# Substitutions in a nanobody designed against a Paenibacillus XkdX family protein

The target is an XkdX family protein from Paenibacillus.

Target sequence: MANLPFLVSTYARNITMFGNERLTPRDGFKGIPESYRSDVKSYAARNYDYDELDRALDKGWISRQELDDIMALKTEADPIIKLAT

Starting nanobody, numbered sequentially along the chain: QVQLVESGGGLVQAGGSLRLSCAASGSDLSDMRVGWYRQAPGKQRELVAAILAKSYAAYGDFVKGRFTISRGNAKNTVYLQMNSLSVEDTAVYYCAAGYKEDPYNPELYWGQGTQVTVSS

This is the structural model for those sequences.
């Protein structure tokens, strides 16, 4: 049951960049199919910078927990967090 | 070339506080994600705190709410406020910074380090 990539990117953009035009800002990821939520968070972690993601919280478009989930994914790959030798 | 200089280290009694500063030249730290690290003798360097966005920071598990990373009101400085220090916090503390927009070869620029020594 692979998620459709264009929906993954569309959901990510609508939630984090436009304030969830399909969903209320308070609904965040709850307004998309549950099977998409993990892939959408991963897409956001890879494709949006720290300031854009922080802004989504500041605007009320995502919850603190949702931001923390995305940031955990993004920071796992970031050399400032995961030092290379 | 970005240059980072730490300051504010020294000798402090257990339970005391210190504020470390990381001053930059050659680039604007507001364009960079900035981290504080520490290395005690015989141990690997470990993350203390990183400020990743205007108001988003991450901390090492050992910090337990005792330390706070922040950007200064004056541009180009990042601080580490360290409270409730214990002997286990004795180490050389380093700052490092990397551009937020470097996806291929993320390069970290490192300071020289500042010694923090906590006496019992």
């Amino acid at each position: 049951m692979a998620n459709l990539p264009f929906l993954v990117s569309t959901y990510a953009r609508n939630i984090t960049m436009f304030g969830n035009e399909r969903l209320t800002p308070r609904d965040g990821f709850k307004g998309i199919p549950e099977s998409y939520r993990s892939d959408v968070k991963s897409y956001a972690a890879r494709n949006y910078d720290y300031d854009e993601l922080d802004r989504a919280l500041d605007k009320g478009w995502i919850s603190r927990q949702e931001l923390d989930d995305i940031m955990a994914l993004k920071t796992e790959a970031d050399p400032i967090i995961k030092l290379a030798t | 070339q970005v240059q980072l200089v730490e300051s504010g280290g020294g000798l402090v009694q257990a339970g005391g506080s210190l504020r470390l500063s990381c001053a930059a030249s050659g680039s604007d730290l507001s364009d960079m994600r900035v981290g504080w690290y520490r290395q005690a003798p015989g141990k690997q360097r470990e993350l203390v705190a990183a400020i990743l966005a205007k108001s988003y920071a991450a901390y090492g598990d050992f910090v337990k709410g005792r330390f706070t990373i922040s950007r200064g009101n004056a541009k180009n400085t990042v601080y580490l406020q360290m409270n409730s220090l214990s002997v286990e916090d004795t180490a050389v503390y380093y700052c490092a910074a990397g551009y937020k927009e470097d996806p291929y070869n993320p390069e970290l620029y490192w300071g020289q380090g500042t010694q923090v020594t906590v006496s019992s």

All structures and binding effects described here are computed, and none is measured.

## 1. Y56K + A97V

The starting design serves as the reference, the best design so far. Its CDR2 residue Y56 rests against target R64, L67 and M71, while A97 in CDR3 grazes target I80. The mutant ranks far worse and yields no reliable pose. Lysine may be a poor replacement for a ring that packs beside an arginine, but the valine could also contribute.

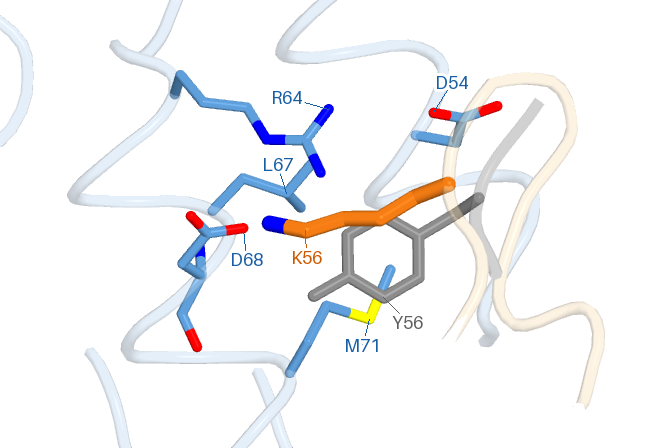
Y56K laid onto the reference pose, with the old side chain gray, the new one orange and target D54, R64, L67, D68 and M71 blue. Only one of the repeated predictions is pictured each time, with dashes for its possible hydrogen bonds; the text follows the consensus of the predictions, so the two can differ.

## 2. A53V

A53 in CDR2 nestles against target Y50, D51 and D54. With valine here, the design ranks worse. Its position on the target becomes uncertain, perhaps because a branched side chain crowds a space that suits a methyl group.

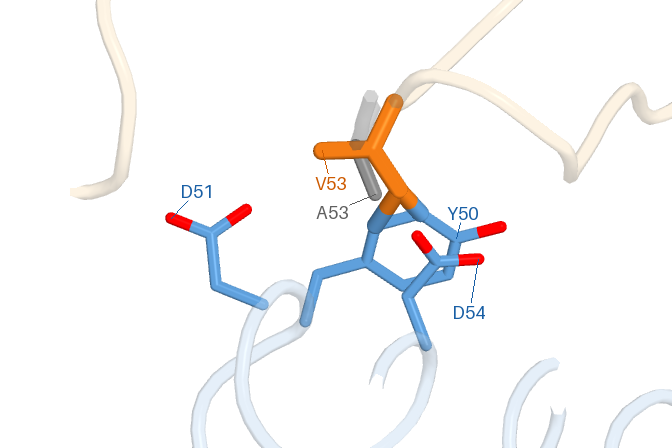
A53V beside target Y50, D51 and D54.

## 3. A53Y + Y56H

Both substitutions fall in CDR2, where A53 meets target Y50, D51 and D54, and Y56 meets target R64, L67 and M71. The pair ranks far worse, with no dependable binding mode. Crowding at 53 and poorer packing at 56 are both plausible causes.

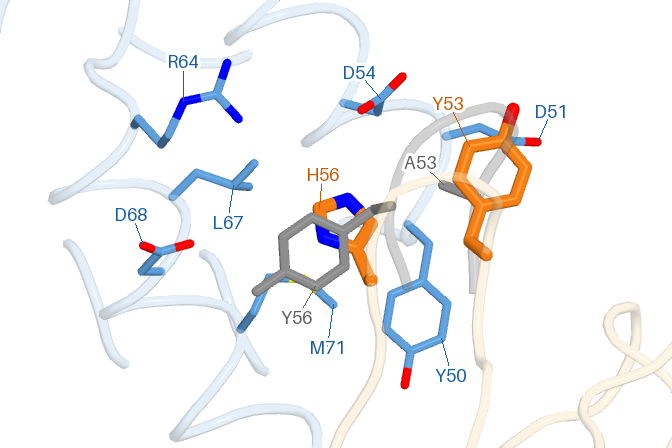
A53Y + Y56H among target Y50, D51, D54, R64, L67, D68 and M71.

## 4. G35K

G35 in CDR1 makes only glancing contact with target I80. The lysine mutant ranks worse and cannot be placed with confidence. A long, charged side chain is probably hard to accommodate near this hydrophobic residue.

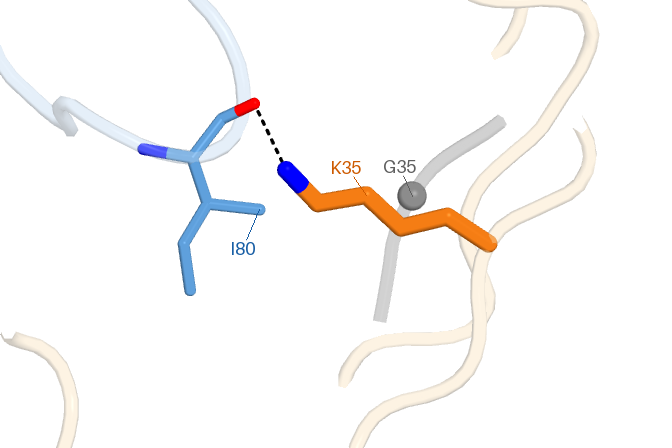
G35K next to target I80.

## 5. Y56F + K100Q

Binder Y56, which lies on target R64, L67 and M71, gives up its hydroxyl. In CDR3, neutral glutamine replaces K100, the salt-bridge partner of target D51. The result ranks far worse. No trustworthy pose emerges, and the cost could come from the missing hydroxyl, the missing charge or both.

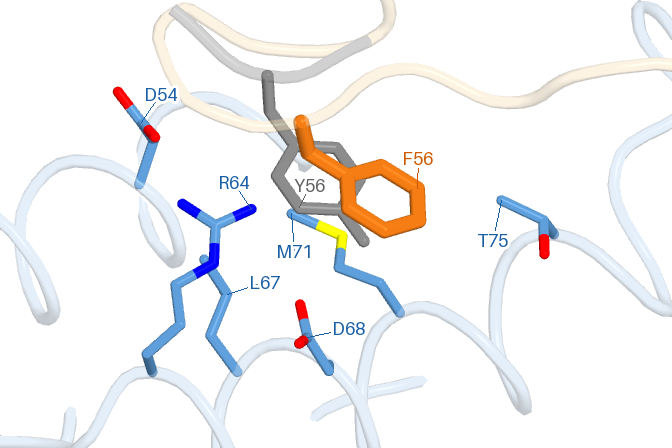
Y56F with target D54, R64, L67, D68, M71 and T75.

## 6. A53K

This substitution puts a positive charge where binder A53 touches target Y50 and the acidic D51 and D54. It ranks far worse, leaving the complex poorly defined. The charges look complementary, so the likelier problem is the length of lysine.

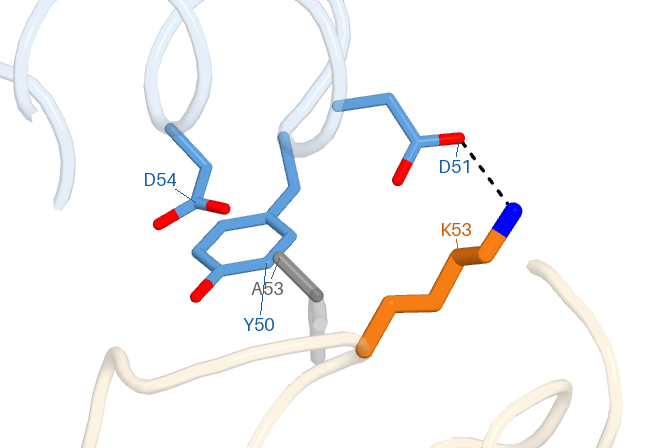
A53K beside target Y50, D51 and D54.

## 7. N105S + E107N

Neither N105 nor E107, both in CDR3, has a consistent contact with the target. The mutant ranks about the same, and the reference stays. Binder S105 brushes target P79, N107 remains free, and nearby Y104 now leans on target A77. These peripheral contacts seem to add little.

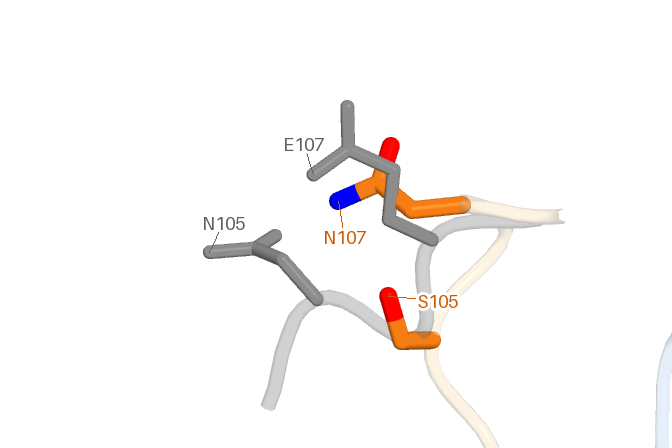
N105S + E107N, with no target residue near enough to draw.

## 8. A53R

Arginine, whose guanidinium group pairs well with carboxylates, replaces binder A53 against target Y50, D51 and D54. The design ranks far worse and has no convincing pose. As with lysine, bulk appears to outweigh any attraction to the aspartates.

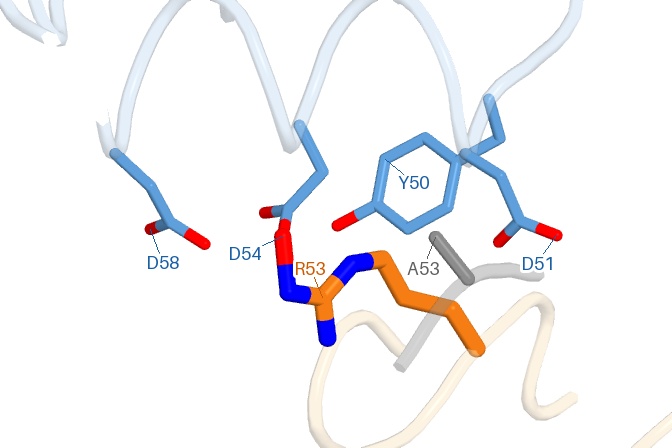
A53R with target Y50, D51, D54 and D58.

## 9. A53H + L108M

Binder A53 sits against target Y50, D51 and D54, while L108 in CDR3 covers target P79 and I80. Together the substitutions rank far worse, and the new contacts cannot be read reliably. Histidine fits the pattern of crowding at 53, although methionine may carry its own cost.

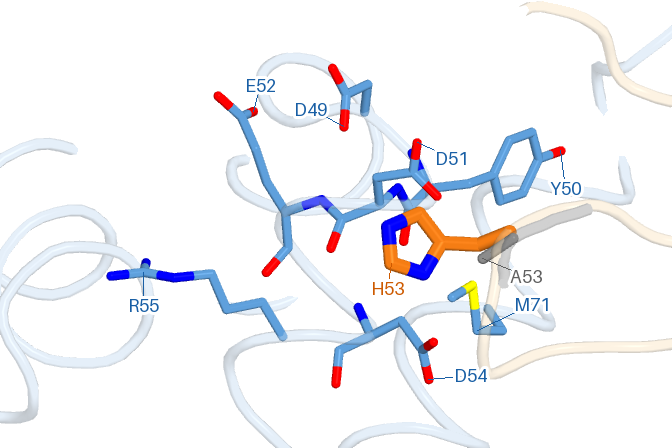
A53H laid onto the reference pose, among target residues including Y50, D51, D54 and M71.

## 10. Y99L + E101A

The CDR3 residues Y99 and E101 make no lasting contact with the target. This mutant ranks roughly level with the reference and is not kept. Neither new side chain engages the target, though binder Y104 settles against target A77. Both positions appear tolerant because they lie outside the interface.

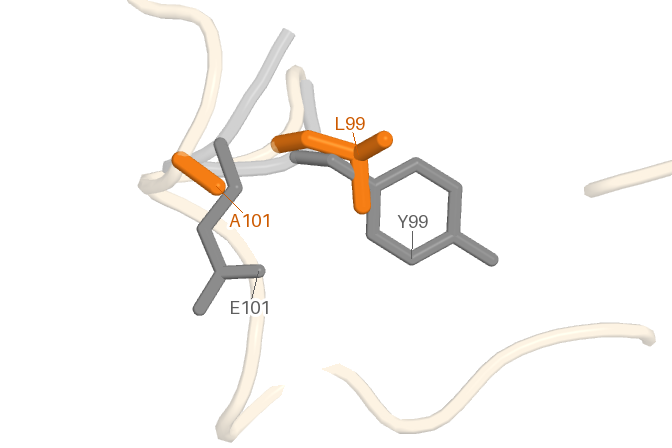
Y99L + E101A, with no target residue within drawing distance.

## 11. Y56Q + L108F

The binder trades away a ring at Y56, which contacts target R64, L67 and M71, and adds one at L108, which contacts target P79 and I80. The exchange ranks far worse, without a well-defined complex. Every mutant altering Y56 has fared badly, which suggests that tyrosine matters, but each also carries a second substitution.

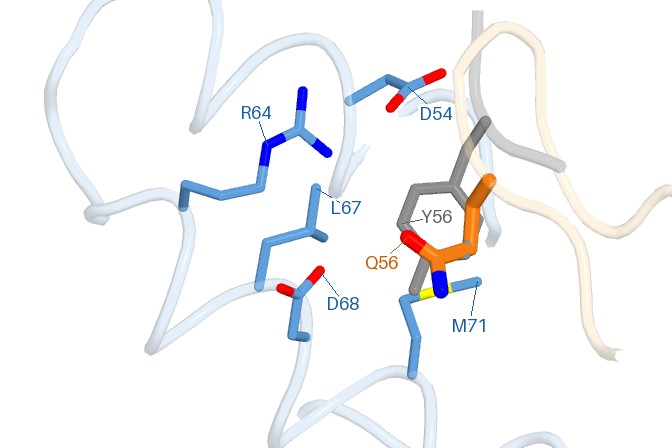
Y56Q with target D54, R64, L67, D68 and M71.

## 12. L52H

L52 in CDR2 leans on target Y50. With histidine in its place, the nanobody ranks far worse and finds no reliable pose. A polar ring is probably a poor match for this largely hydrophobic patch.

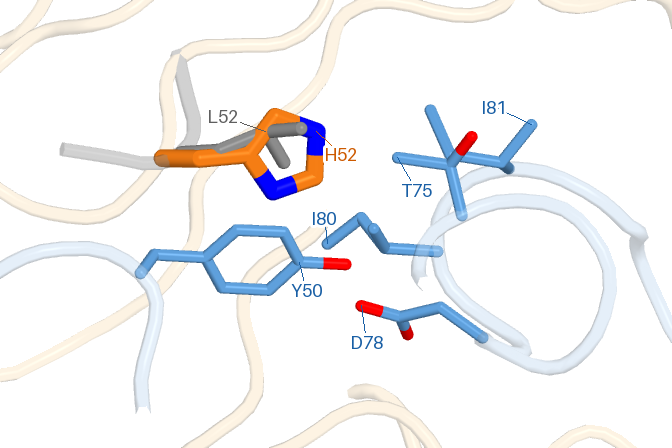
L52H laid onto the reference pose, with target Y50, T75, D78, I80 and I81.

## 13. L52F + Y104G

Binder L52 touches target Y50, whereas Y104 in CDR3 has no regular partner in the reference. The mutant ranks better and becomes the new reference.

F52 keeps the contact with target Y50 and extends to T75, I80 and I81, while G104 only skims target P79. In return, binder R33 and L47 stop packing against target D78 and I81 respectively, and binder S55 loses a backbone hydrogen bond to target D54. A larger nonpolar ring plausibly fills the patch more completely, but its effect is not separated from that of Y104G.

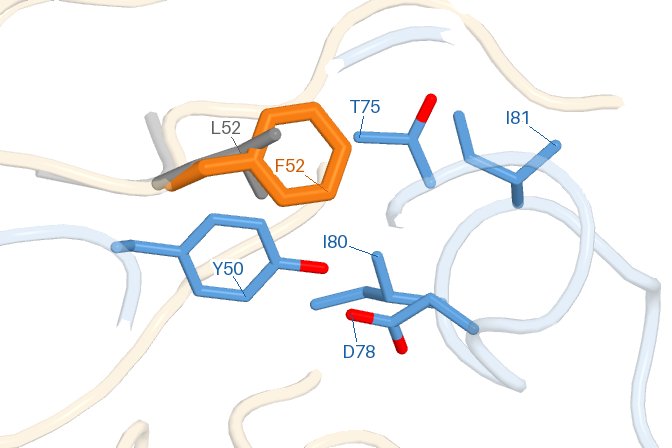
L52F with target Y50, T75, D78, I80 and I81.

## 14. R33L

R33 in CDR1 lies along target Y50 and I80 and forms a salt bridge with target D78. Leucine ranks far worse, and the binding mode becomes uncertain. It offers hydrophobic surface but lacks the reach and charge of arginine, so the loss of the salt bridge is a likely cause.

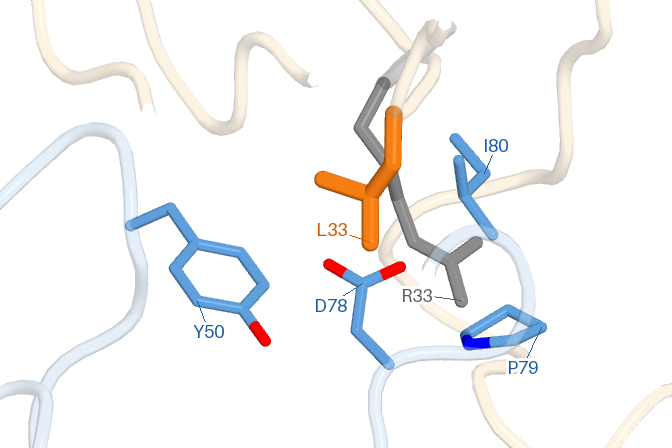
R33L near target Y50, D78, P79 and I80.

## 15. G35M + F52L

Binder G35 grazes target I80, and F52, here returned to leucine, spans target Y50, T75, I80 and I81. This combination ranks worse.

L52 reaches only target Y50 and I81, and M35 still hardly meets I80. The nanobody shifts: its framework residue Y37 stops packing against target I80, gaining contact with A84 and a hydrogen bond to the I81 backbone, while binder P106 meets target L83. Reduced coverage at 52, displacement by methionine or both may be responsible.

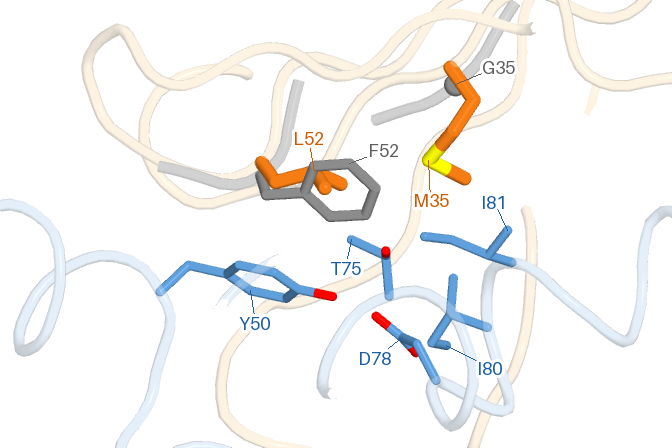
G35M + F52L with target Y50, T75, D78, I80 and I81.

## 16. P106D

In the current reference, P106 in CDR3 lightly touches target P79. The ranking is essentially unchanged with aspartate, so proline stays. D106 sits more closely against P79, and binder R33 and W110 gain packing with target D78 and L83 respectively. The contacts do not explain why these additions bring no benefit.

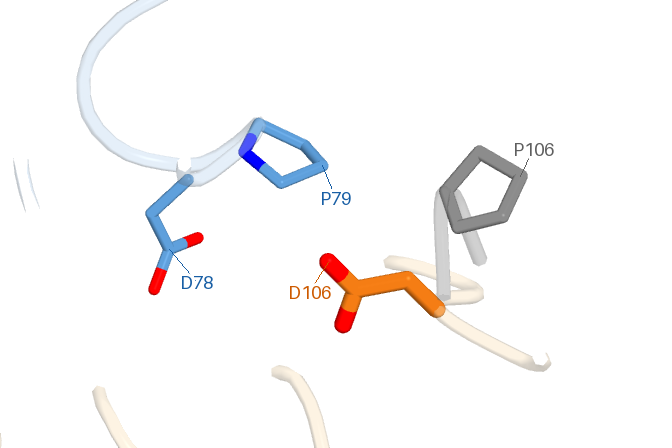
P106D near target D78 and P79, with the earlier binder laid onto the new pose.

## 17. A53S

Binder A53, now resting on target Y50 and D54, gains a hydroxyl group. The serine mutant ranks better and is carried forward as the reference.

S53 hydrogen-bonds to target D54. Its neighbor K54 adds a backbone hydrogen bond to the same aspartate and a salt bridge to target D58. Binder F52 also reaches target D78, while Y37 loses its packing against target I80. Serine seems small enough to fit while giving the acidic surface a polar partner.

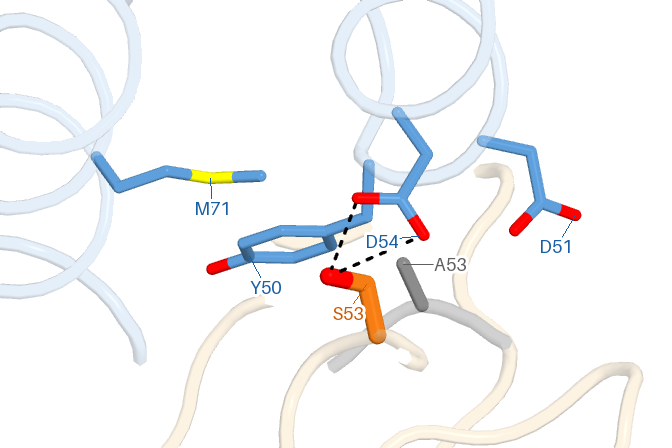
A53S with target Y50, D51, D54 and M71.

## 18. A58V

Binder A58 in CDR2 only just reaches target I81. Valine ranks better, making this mutant the reference.

V58 packs against I81, binder Y37 regains its packing with target I80, and S53 meets target Y50. The salt bridge between binder K100 and target D51 disappears. A modestly larger hydrophobic side chain probably closes a gap, and the added packing appears to outweigh the lost charge pair.

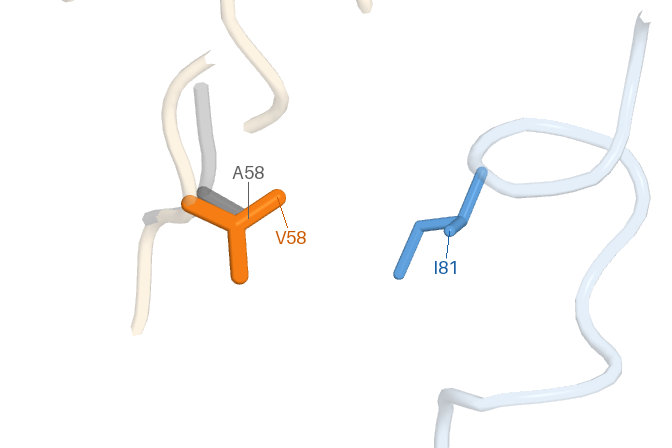
A58V beside target I81.

## 19. S53F

Binder S53 touches target Y50 and hydrogen-bonds to target D54. Replacing it with phenylalanine gives a mutant that ranks far worse.

F53 bonds to D54 through the backbone and lies against target D54, R55 and D58. Binder A50, K54 and Y56 gain contacts too. However, binder F52 leaves target T75, K100 leaves target Y50, and S55 loses a hydrogen bond that the reference makes to target D54. The ring probably forces CDR2 into a less favorable arrangement, for which the new contacts do not compensate.

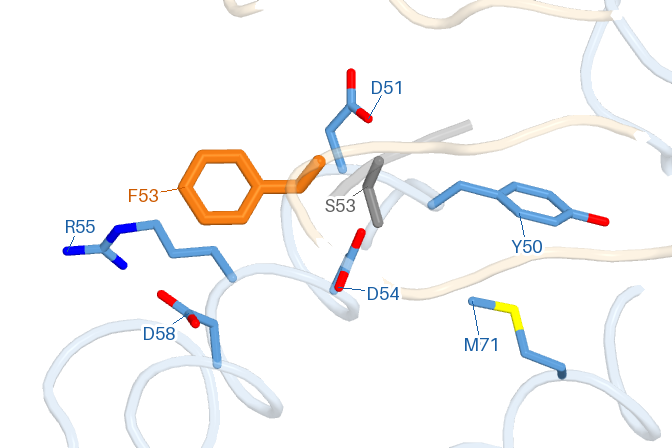
S53F with target Y50, D51, D54, R55, D58 and M71.

## The resulting design

The best design is mutant 18, which carries L52F + A53S + A58V + Y104G. It ranks far better than the start, and its interface is predicted with moderate confidence.

Final sequence: QVQLVESGGGLVQAGGSLRLSCAASGSDLSDMRVGWYRQAPGKQRELVAAIFSKSYAVYGDFVKGRFTISRGNAKNTVYLQMNSLSVEDTAVYYCAAGYKEDPGNPELYWGQGTQVTVSS

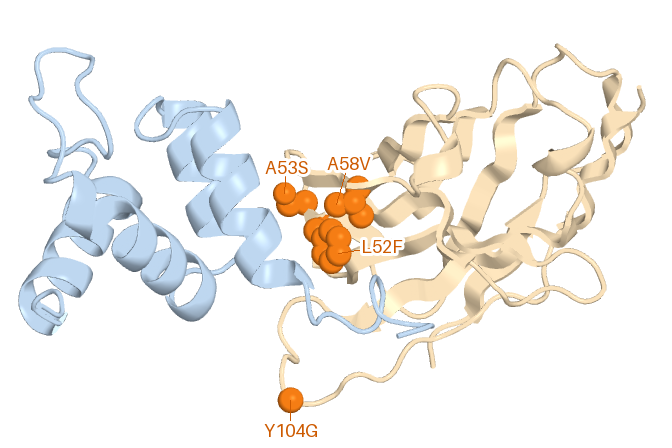
The whole final complex, with the target pale blue, the binder pale orange and the side chains that differ from the start as orange spheres.

## What this target wants from a binder

The predictions favor hydrophobic cover for the target loop from P79 to L83. On the binder, this means a nonpolar aromatic ring at 52 linking target Y50 to I80 and I81, a compact hydrophobic residue at 58 against I81, and leucine at 108 over P79 and I80. Binder Y37 adds packing and a hydrogen bond to the target I80 backbone, while arginine at 33 pairs with target D78.

Along the target's helices, the predictions favor close-fitting polar groups. Serines at binder positions 53 and 55 hydrogen-bond to target D54, and lysine at 54 pairs with target D58. Binder Y56, against target D68 and M71, and K100, against target Y50, seem worth keeping, although neither is changed alone.

The computed rankings argue against anything bulkier than serine at binder position 53, even with a complementary charge, and against histidine at 52, leucine at 33 and probably long side chains at 35. The substitutions tried at CDR3 positions 99, 101, 105, 106 and 107 make little difference to predicted binding.